User: Which part of the target does this binder cover? The target is a PEBP-like protein from the fungal family Gloeophyllaceae, and the binder is a small helical protein of 88 residues. The sequences I'm starting from are these.
Target: MAQPAVVKDQGRTIDGHRVLVRPGMDYEDLPGSTTIYILVCPYRDIPGLPLVFTPRDLHWMLLWGPVREEGSYYRIIQATREWDPRASSTIASTAVYLDFLTNPGPRTLSLTKNTEENGTFIPLSSLDRQGRQALEHIAMIHPIRVPDGSWNCQDFIKEILAEAVRQGLFDPEVVDKALQKADQGLSRSDRKTG
Starting binder: MKRLEEAVRLVASGAIYDYQDRVQLLMGLKHFGKIVDDFLDNGELSDEEKKKLIKSLTAIKEILDEYDSDVADKIKDIIDEIIEKLKQ

The two are predicted to dock like this:
């Protein structure tokens, strides 16, 4: 996904104005070096839902931490879809509730127990604090694209990693191998036993 | 049923912060909410269909059990009201 078509930036809008992404500033980052991961999120089994999830449907994050042990708080980079409170609630499809793609910027967030235990953590490299600040800056300014069926949260991560490689933060071979593992998706057992 | 629309809005808020959970909960609430609305309007679910629907709604509640928040509690309360009506 080196060059998906440039599409309309759907960044978060409040009162008709684009809101710039802000870093999550509630907790300080770790002082030393730590491993950066791609986290491939697990899905939940909900009986009776007709949908089948494929690896392309799974949510990805970049993360490191925890930065706070209590509450399992991590520094997280991701693109999310959020419901626009001004959108009509009468729209018939679930996609309407998620059609407002947002880059919230690097944030400190808690992981659920399910995601922490059952997610697939794919290591990239260790970065010191300066390296992580550079990665956060790349993520903070990275544009959002319209999710037109060909671009989603996984591509957001891939594009950020491509820029991080250009800036020398990661070895391209390490990134390529990690992305291959992430693209495979996971059964719950495949990556935890490694 | 306007209570299920409230549940959907609550899931879409920042309180359900795990993005994968948020997507799956929204899909589940929308899908099962349509089935519930049809039942409440027409009363056309068999006992077996009610049992399956209760199982599905219970699975949604179990996801929400991971969230220690007033918002998750409100969503679970809405689901409990629906389950009680299905048992009648």
């Amino acid at each position: 996904m080196a060059q998906p078509a440039v599409v309309k930036d759907q960044g978060r809008t409040i009162d008709g104005h684009r809101v710039l992404v802000r870093p999550g500033m509630d907790y300080e980052d770790l002082p030393g070096s730590t491993t950066i991961y791609i986290l491939v999120c697990p899905y939940r089994d909900i009986p009776g839902l007709p949908l089948v999830f494929t690896p392309r449907d799974l949510h990805w994050m970049l993360l490191w931490g925890p930065v706070r042990e209590e509450g399992s708080y991590y520094r997280i980079i991701q693109a999310t879809r959020e419901w626009d409170p001004r959108a009509s609630s009468t729209i018939a499809s679930t996609a309407v509730y998620l059609d407002f793609l947002t880059n919230p910027g690097p944030r400190t967030l808690s992981l659920t127990k399910n995601t922490e235990e059952n997610g697939t953590f794919i290591p990239l490299s260790s970065l010191d604090r300066q390296g992580r600040q550079a990665l956060e800056h790349i993520a903070m300014i990275h544009p959002i694209r319209v999710p037109d069926g060909s671009w989603n949260c996984q591509d957001f991560i891939k594009e950020i990693l491509a820029e991080a490689v250009r800036q020398g933060l990661f070895d391209p071979e390490v990134v390529d191998k990690a992305l291959q593992k992430a693209d495979q998706g996971l059964s719950r057992s495949d990556r935890k036993t490694g | 049923m306007k209570r299920l629309e409230e549940a959907v809005r609550l899931v879409a808020s920042g309180a359900i912060y795990d993005y994968q959970d948020r997507v799956q909960l929204l899909m589940g609430l929308k899908h099962f909410g349509k089935i519930v609305d049809d039942f409440l309007d027409n009363g056309e679910l068999s006992d077996e269909e009610k049992k399956k629907l209760i199982k599905s709604l219970t699975a949604i509640k179990e996801i929400l059990d991971e969230y220690d928040s007033d918002v998750a509690d409100k969503i679970k309360d809405i689901i409990d009201e629906i389950i009680e009506k299905l048992k009648q």

Expert: It covers a mostly greasy groove with charged edges. One stretch of target loop, Cys41 to Phe53, supplies Tyr43, Ile46, Pro47, Leu49, Pro50 and Leu51, with Arg44 as a positive charge among them. Beside it lie target His59, Arg81, Trp83 and Asp99, and at the far edge Thr112 to Thr115. The binder's second helix, residues 19 to 32, runs through the middle. Its third helix brings Ser56, Ile60, Ile63 and Glu66 against Pro47, Ile46 and Arg44, while Ala12 on the first helix rests on Trp83. Everything here, structures and changes in binding alike, is a computed prediction and not a laboratory measurement.

User: Take the binder substitutions Arg9→Met/Ser56→Asn first. What do the old residues do?

Expert: Binder Arg9, on the first helix, only grazes target Ser89. Binder Ser56, on the third, uses its side chain to hydrogen-bond to the backbone of target Pro47. The double mutant ranks far lower than the starting design, which stays the running best. Met9 does gain packing on target Trp83, but Asn56 merely brushes Pro47 and Gly48, and binder Ile60 loses its packing on target Ile46. The lost hydrogen bond probably contributes, though the pair can't show which substitution costs more.

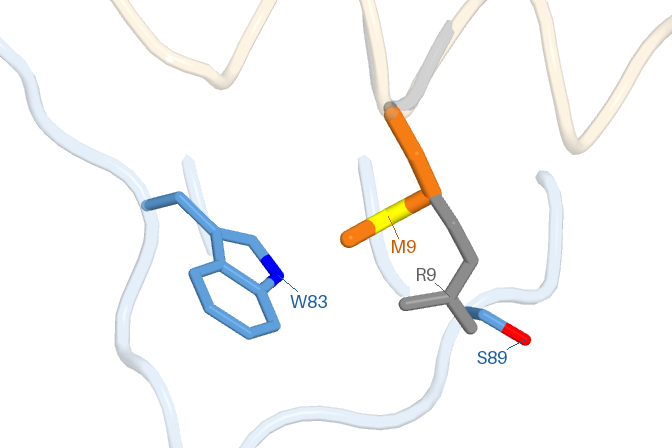
Binder Arg9→Met beside target Trp83 and Ser89, with the old side chain in gray, the new one in orange and the target in blue. Here and below, any dashes link polar atoms that lie close in one sampled model; a bond that most other predictions lack is treated as absent in the text.

User: What about Tyr17→Glu/Tyr19→Glu, two aromatics exchanged for acids?

Expert: In the running best, binder Tyr17 packs on target Thr112, and binder Tyr19, at the start of the second helix, packs on target His59, Thr80 and Arg81. The modelled interaction is about as strong as before, so neither substitution is carried forward. Glu17 has only faint contact with the target, and binder Asp18 loses a hydrogen bond to Thr112. Glu19 keeps its predecessor's packing and adds a salt bridge to target Arg22 and a hydrogen bond to the backbone of Arg81. Perhaps the new charge pairing offsets what is lost around position 17.

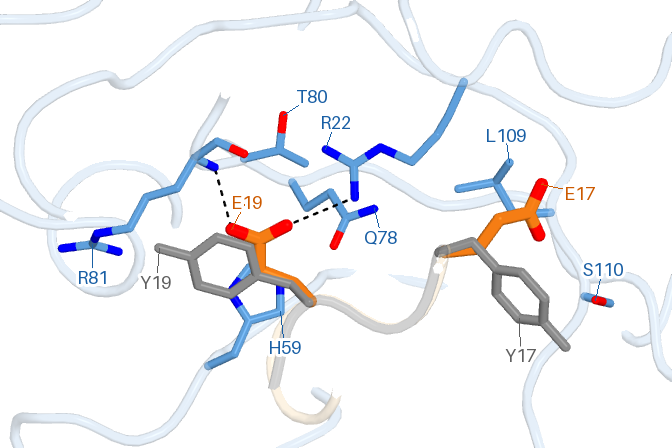
Binder Tyr17→Glu and Tyr19→Glu, with target Arg22, His59, Gln78, Thr80, Arg81, Leu109 and Ser110.

User: Now the middle of the groove: Gln24→Met/Met27→Asn/Ser56→Asn.

Expert: Binder Gln24 packs on target Tyr43, Arg44 and Phe53 and hydrogen-bonds to the backbone of Arg44. Binder Met27 packs on target Leu51 and Phe53, and Ser56 holds the backbone of Pro47. This triple mutant is much less likely to bind, by the model, and the starting design remains the running best. No reliable placement emerges for it, so there are no new contacts to read. One plausible factor is polar Asn27 facing greasy Leu51 and Phe53, but three changes at once leave the blame shared.

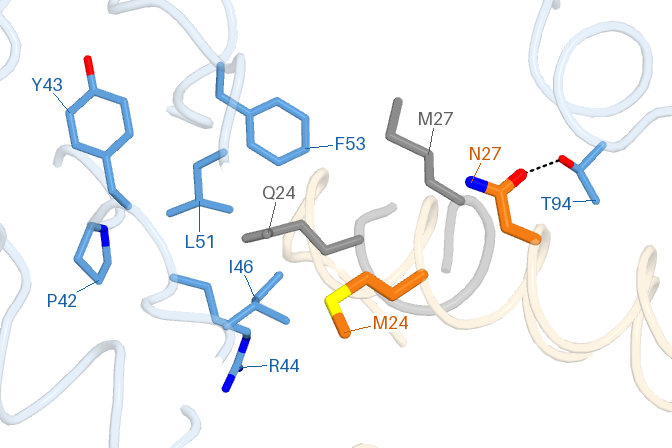
Binder Gln24→Met and Met27→Asn, with target Pro42, Tyr43, Arg44, Ile46, Leu51, Phe53 and Thr94.

User: Suppose Tyr19→Glu comes back, this time with a charge further along the helix: Tyr19→Glu/Leu26→Arg?

Expert: Tyr19 has the contacts already described, and binder Leu26 packs on target Tyr97. The mutant ranks higher than the starting design and becomes the running best, so Glu19 and Arg26 are both carried forward. Arg26 forms a salt bridge with target Asp99 and packs on Trp83. Glu19 packs on His59 and Thr80 and hydrogen-bonds to the backbone of Arg81, while binder Gln20 now also packs on His59. The opposite charges of Arg26 and Asp99 are a likely source of the gain, but the two substitutions aren't separated here.

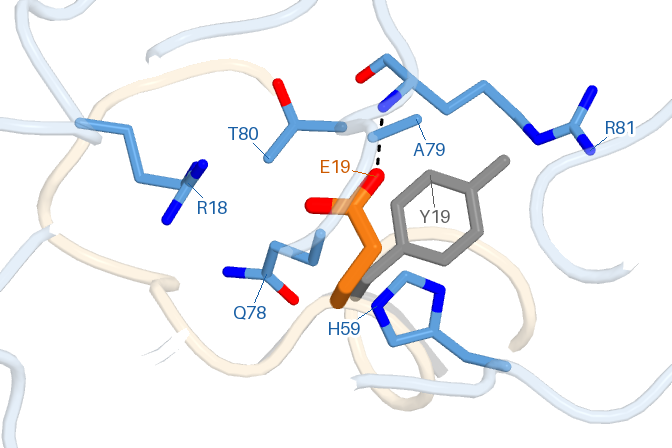
Binder Tyr19→Glu, with target Arg18, His59, Gln78, Ala79, Thr80 and Arg81.

User: With those two in place, what does Ala12→Thr/His31→Phe do?

Expert: Binder Ala12 packs on target Trp83, and binder His31 packs on target Leu49 and Pro50. The prediction barely moves, and the running best stays as it is. Thr12 still packs on Trp83, and Phe31 still packs on Leu49 and Pro50. That the same neighbors are kept at both positions fits the flat result.

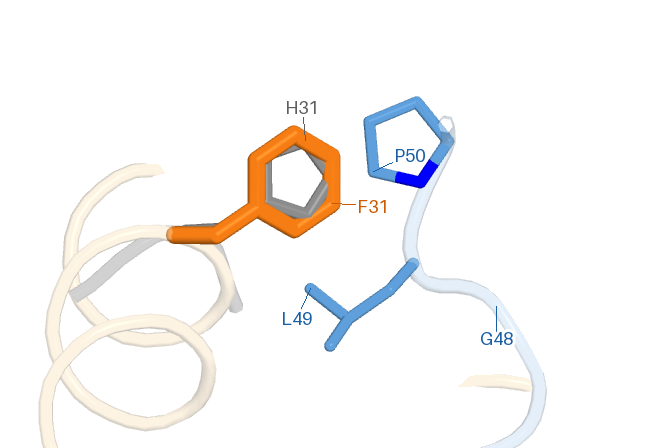
Binder His31→Phe, with target Gly48, Leu49 and Pro50.

User: And Gln20→Ser/Arg26→Leu, which puts the original leucine back at 26?

Expert: Binder Gln20 packs on target Cys41 and His59 and hydrogen-bonds to the backbone of His59; Arg26 has its Trp83 packing and its salt bridge with Asp99. The modelled interaction gets weaker, and Gln20 and Arg26 both stay. Ser20 reaches only the backbone of target Pro42, and Leu26 packs on Leu98 instead. Binder Ala59 picks up packing on Ile46, which evidently doesn't compensate. Losing the charge pair with Asp99 probably hurts, though the smaller Ser20 may share the cost.

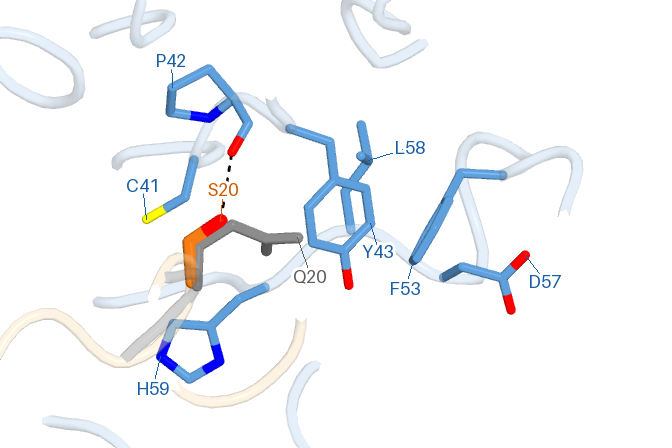
Binder Gln20→Ser, with target Cys41, Pro42, Tyr43, Phe53, Asp57, Leu58 and His59.

User: Let's go to the end of the third helix. How does Glu66→Lys/Tyr67→Val fare?

Expert: Binder Glu66 is busy: it forms a salt bridge with target Arg44, packs on Lys113, and hydrogen-bonds to the backbone of Lys113 and Asn114. Binder Tyr67, just after it, packs on target Thr112. The double substitution is predicted to destabilize the complex severely, so the running best is unchanged. The model gives no trustworthy pose for this mutant. Lys66 would set a positive charge near target Arg44 and Lys113, a likely source of repulsion, but the loss of Tyr67 can't be ruled out as a cause.

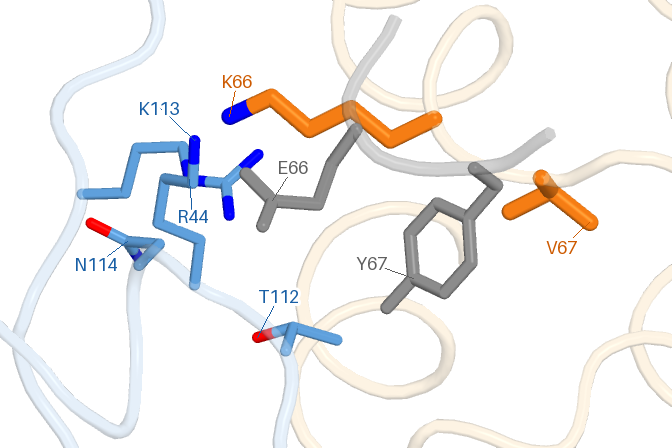
Binder Glu66→Lys and Tyr67→Val, with target Arg44, Thr112, Lys113 and Asn114.

User: What if the charge at 66 is simply removed, as in Ala12→Val/Glu66→Ala?

Expert: The old contacts are those just given for Glu66, plus Ala12 on Trp83. This mutant ranks lower than the running best, which keeps both original residues. Val12 still packs on Trp83, whereas Ala66 has little more than a touch on Arg44. Binder Gln24 also loses its packing on Tyr43, and binder Arg26 ends up near target Arg81, a like charge. The missing salt bridge at 66 is the likelier reason, since position 12 keeps its contact, but the pair doesn't prove it.

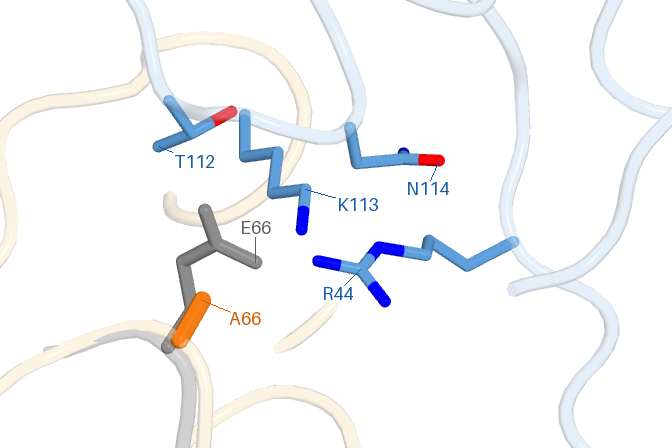
Binder Glu66→Ala, with target Arg44, Thr112, Lys113 and Asn114.

User: Next, three polar positions together: Arg9→Asn/Asp18→Gly/Arg22→Gln.

Expert: Binder Arg9 lightly touches target Trp83. Binder Asp18, in the loop before the second helix, packs on Thr112 and hydrogen-bonds to Thr112 and Thr115. Binder Arg22 hydrogen-bonds to the backbone of target Arg81. By the model the triple mutant is less likely to bind, and none of its changes is kept. Asn9 and Gly18 have no steady contact with the target, and Gln22 just reaches Arg81. Binder Arg26 also loses both Trp83 and its salt bridge with Asp99. Glycine has no side chain to replace Asp18's hydrogen bonds, which may be part of the loss; the share of each substitution is unknown.

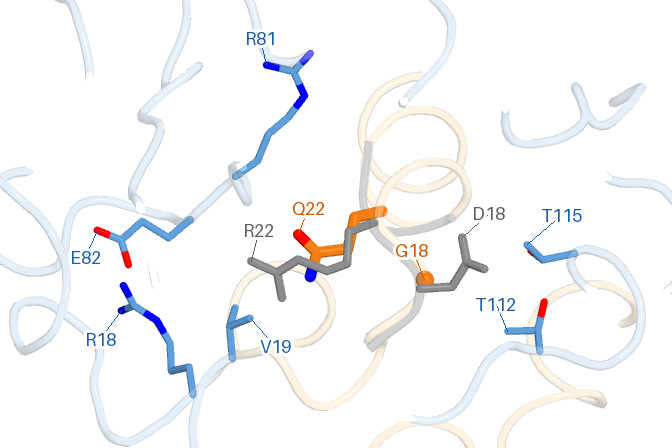
Binder Arg22→Gln and Asp18→Gly, with target Arg18, Val19, Arg81, Glu82, Thr112 and Thr115.

User: Ser56→Asn has only appeared in company so far. What happens when it is made alone?

Expert: Ser56 still hydrogen-bonds to the backbone of target Pro47 in the running best. On its own, the substitution makes the modelled interaction weaker, so Ser56 stays. Asn56 only skims Pro47 and Gly48, and binder Ile60 again loses its packing on Ile46. Asparagine is polar too, but it is larger than serine and doesn't recover the hydrogen bond, which is probably why it costs something here.

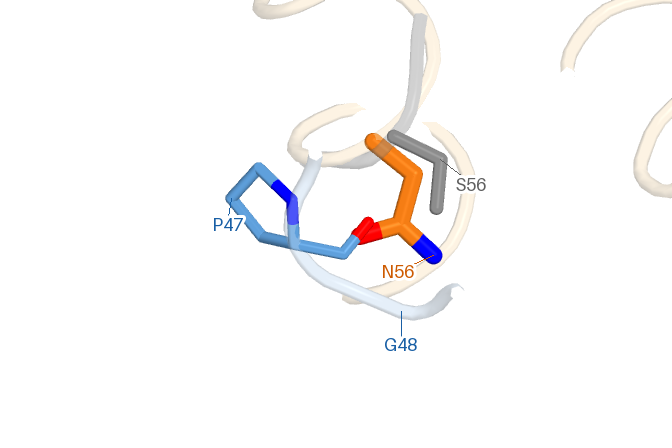
Binder Ser56→Asn, with target Pro47 and Gly48.

User: Can Glu66 be isolated the same way, with Glu66→Asn as the only change?

Expert: Yes. Glu66 has its salt bridge with Arg44, its packing on Lys113 and its hydrogen bonds to the backbone of Lys113 and Asn114. The single mutant ranks lower, and Glu66 is retained. Asn66 has slight contact with Arg44 and Asn114 and nothing firmer, even though binder Ala59 gains packing on Ile46. Asparagine is polar but uncharged, so the likely loss is the charge pairing with Arg44.

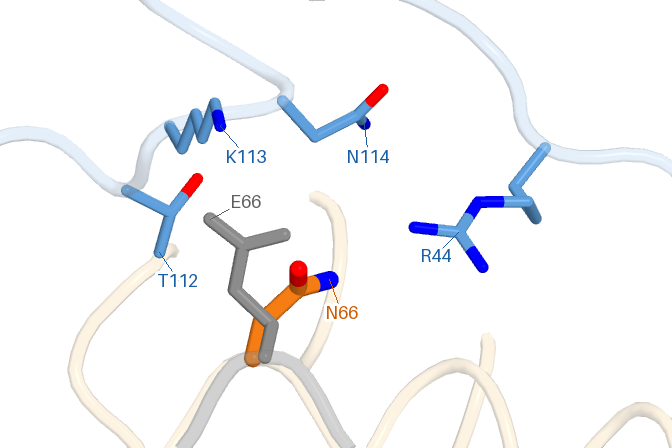
Binder Glu66→Asn, with target Arg44, Thr112, Lys113 and Asn114.

User: Back to position 20 on the second helix. What does Gln20→Met do by itself?

Expert: Gln20 packs on target Cys41 and His59 and hydrogen-bonds to the backbone of His59. The substitution is predicted to stabilize the complex, and Met20 joins the running best beside Glu19 and Arg26. Met20 packs on Cys41, Pro42, Tyr43, Phe53, Leu58 and His59, while binder Met27 gives up its packing on Phe53. The hydrogen bond goes, but a greasy side chain suits this largely greasy pocket, which probably explains the gain. As a single change, it earns the credit alone.

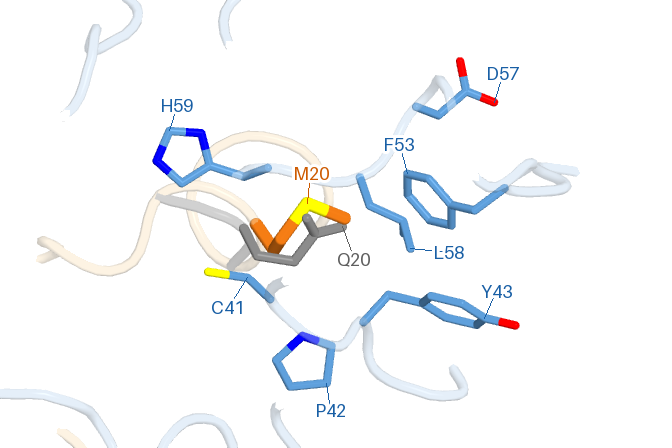
Binder Gln20→Met, with target Cys41, Pro42, Tyr43, Phe53, Asp57, Leu58 and His59.

User: On that background, how about Ala12→Ile/Arg22→Val?

Expert: Ala12 packs on Trp83. Arg22 hydrogen-bonds to the backbone of target Arg81, although it also sits near target Arg12, a like charge. The double mutant comes out weaker in the prediction, and the running best stands. Ile12 keeps the contact with Trp83, but Val22 has no steady partner, and binder Arg26 trades its packing on Trp83 for Leu98. Valine can't replace arginine's polar contact, a reasonable explanation that the pairing leaves unproven.

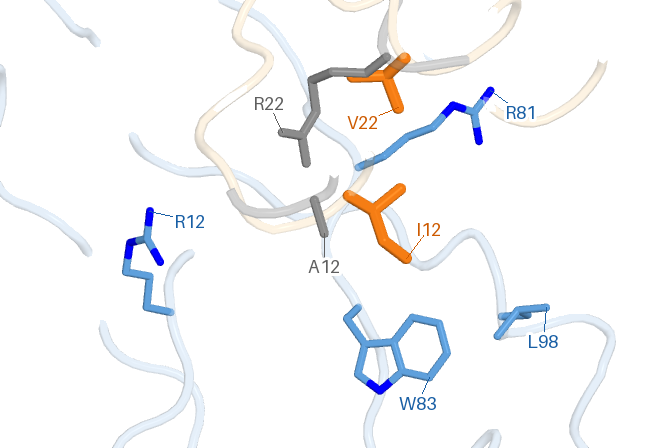
Binder Ala12→Ile and Arg22→Val, with target Arg12, Arg81, Trp83 and Leu98.

User: Would a greasy residue do better at 56, with Ser56→Ile alone?

Expert: The residue being replaced is the one bound to the backbone of Pro47. The mutant ranks lower than the running best, and Ser56 stays again. Ile56 scarcely meets Gly48, and the whole binder shifts. Binder Phe32 loses its packing on Ile46, Gly48 and Leu49, while Arg26 gains Tyr97 and Ala59 gains Ile46. Isoleucine has no polar group to make serine's hydrogen bond, which is the likely start of the trouble.

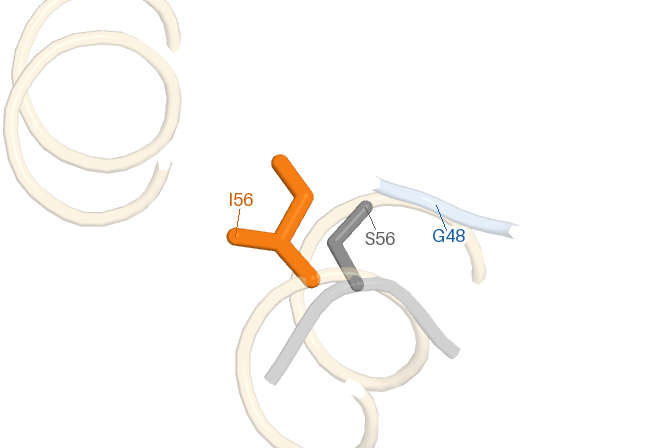
Binder Ser56→Ile beside target Gly48, with the old binder laid onto the new pose.

User: Then Arg22→Glu/Ala59→Leu: a reversed charge and a larger greasy residue?

Expert: Arg22 contacts the backbone of Arg81 and lies near target Arg12; binder Ala59 packs on target Pro47. The prediction drops sharply, and neither substitution is adopted. The mutant has no dependable pose, so its contacts say nothing about the cause. Leucine is bulkier than alanine and may crowd the surface at Pro47, but the reversed charge at 22 could equally be responsible.

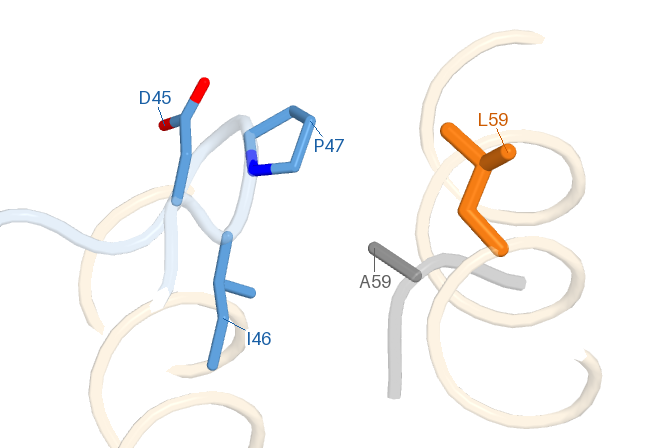
Binder Ala59→Leu, with target Asp45, Ile46 and Pro47, the mutant laid onto the earlier pose.

User: What about adding two tyrosines to the second helix, plus a change in a distant loop: Val23→Tyr/His31→Tyr/Ser69→Asn?

Expert: Binder Val23 has only light contact with target Arg81, His31 packs on Leu49 and Pro50, and Ser69 has no steady contact. This mutant is more likely to bind, by the model, and takes over as the running best with all three substitutions. Tyr23 now packs on target Leu51 and Phe53, and Tyr31 keeps Leu49 and Pro50. Asn69 still has no steady contact, and Asp18 loses its hydrogen bond to Thr112. The new aromatic packing of Tyr23 is the clearest candidate for the gain, though the three weren't separated.

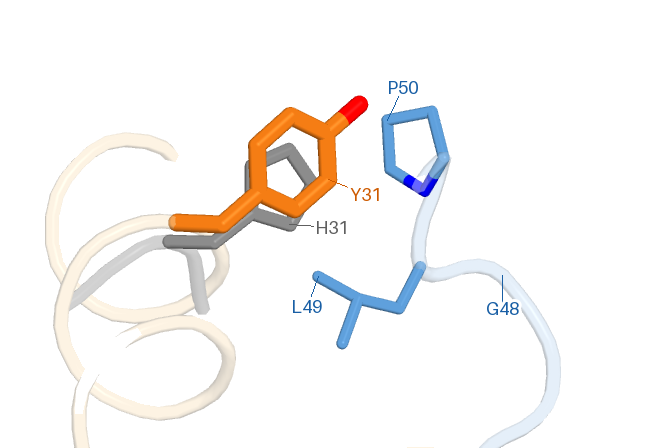
Binder His31→Tyr, with target Gly48, Leu49 and Pro50.

User: Does more bulk help elsewhere, say Asp18→Tyr/Gly28→Tyr/Ile63→Leu?

Expert: Asp18 packs on Thr112 and hydrogen-bonds to Thr115, Gly28 has slight contact with Leu49, and binder Ile63 packs on target Arg44 and Ile46. The triple mutant is predicted to bind far less well, and the running best holds. Again there is no pose solid enough to interpret. Tyrosine is much larger than glycine or aspartate, so crowding is possible, but the culprit can't be singled out.

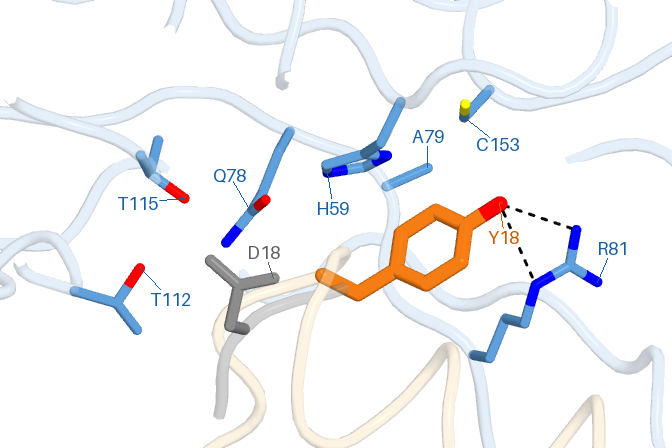
Binder Asp18→Tyr, with target His59, Gln78, Ala79, Arg81, Thr112, Thr115 and Cys153.

User: And Arg26→Ile/Met27→Lys, which swaps the charged and greasy neighbors?

Expert: Arg26 packs on Trp83 and pairs with Asp99; Met27 packs on Leu51. The swap ranks far lower, and both original residues remain. The binder moves to a different pose in which neither Ile26 nor Lys27 has steady contact with the target, though Asp18 regains its hydrogen bond to Thr112. Ile26 can't pair with Asp99, and Lys27 would bring charge to greasy Leu51; either could explain the drop.

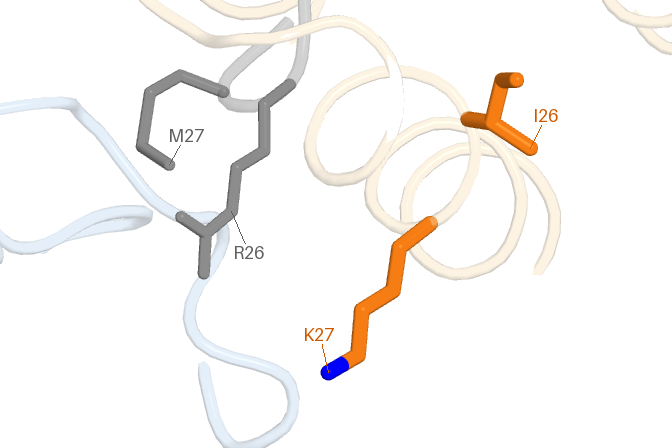
Binder Arg26→Ile and Met27→Lys, with the old binder laid onto the new pose and no target residue near enough to draw.

User: So which design is best overall, and what does this target want from a binder?

Expert: The best is the mutant that brings in Tyr23, Tyr31 and Asn69 on top of Glu19, Arg26 and Met20. It is predicted to bind far better than the starting design.
Final binder: MKRLEEAVRLVASGAIYDEMDRYQLRMGLKYFGKIVDDFLDNGELSDEEKKKLIKSLTAIKEILDEYDNDVADKIKDIIDEIIEKLKQ

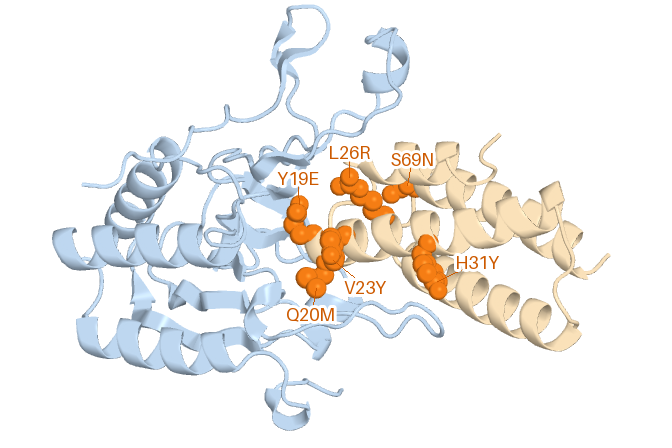
The whole final complex, target in pale blue and binder in pale orange, with the substituted side chains as orange spheres.

User: And the lessons, position by position?

Expert: The predictions favor a greasy second helix with charges at chosen points. The firmest lessons come from single substitutions. Position 20 wants a greasy side chain such as methionine against target Cys41, Tyr43, Phe53 and Leu58. Position 56 wants serine, which holds the backbone of Pro47; asparagine and isoleucine both cost binding in the model. Position 66 wants glutamate opposite target Arg44, since even neutral asparagine ranks lower.

Other lessons rest on combined changes. Arginine at 26, facing Asp99 and Trp83, arrives in a gain, and both mutants that remove it lose. An aromatic at 31 suits Leu49 and Pro50, with phenylalanine looking neutral and tyrosine part of a gain. Tyrosine at 23 adds packing on Leu51 and Phe53. Glutamate at 19 appears once in a neutral pair and once in a better one, so it is at least tolerated.

It seems wise to keep Met27 greasy, and to keep Arg22, which forms a salt bridge with target Glu82 in the final model, and Asp18 near Thr112 and Thr115. Every mutant that alters one of these three ranks lower, but always with other changes present. Position 12 stays unsettled: threonine, valine and isoleucine all keep Trp83, and none was tried alone. What the predictions advise against is losing the negative charge opposite Arg44, placing polar or charged groups against Leu51, and giving up the serine at Pro47.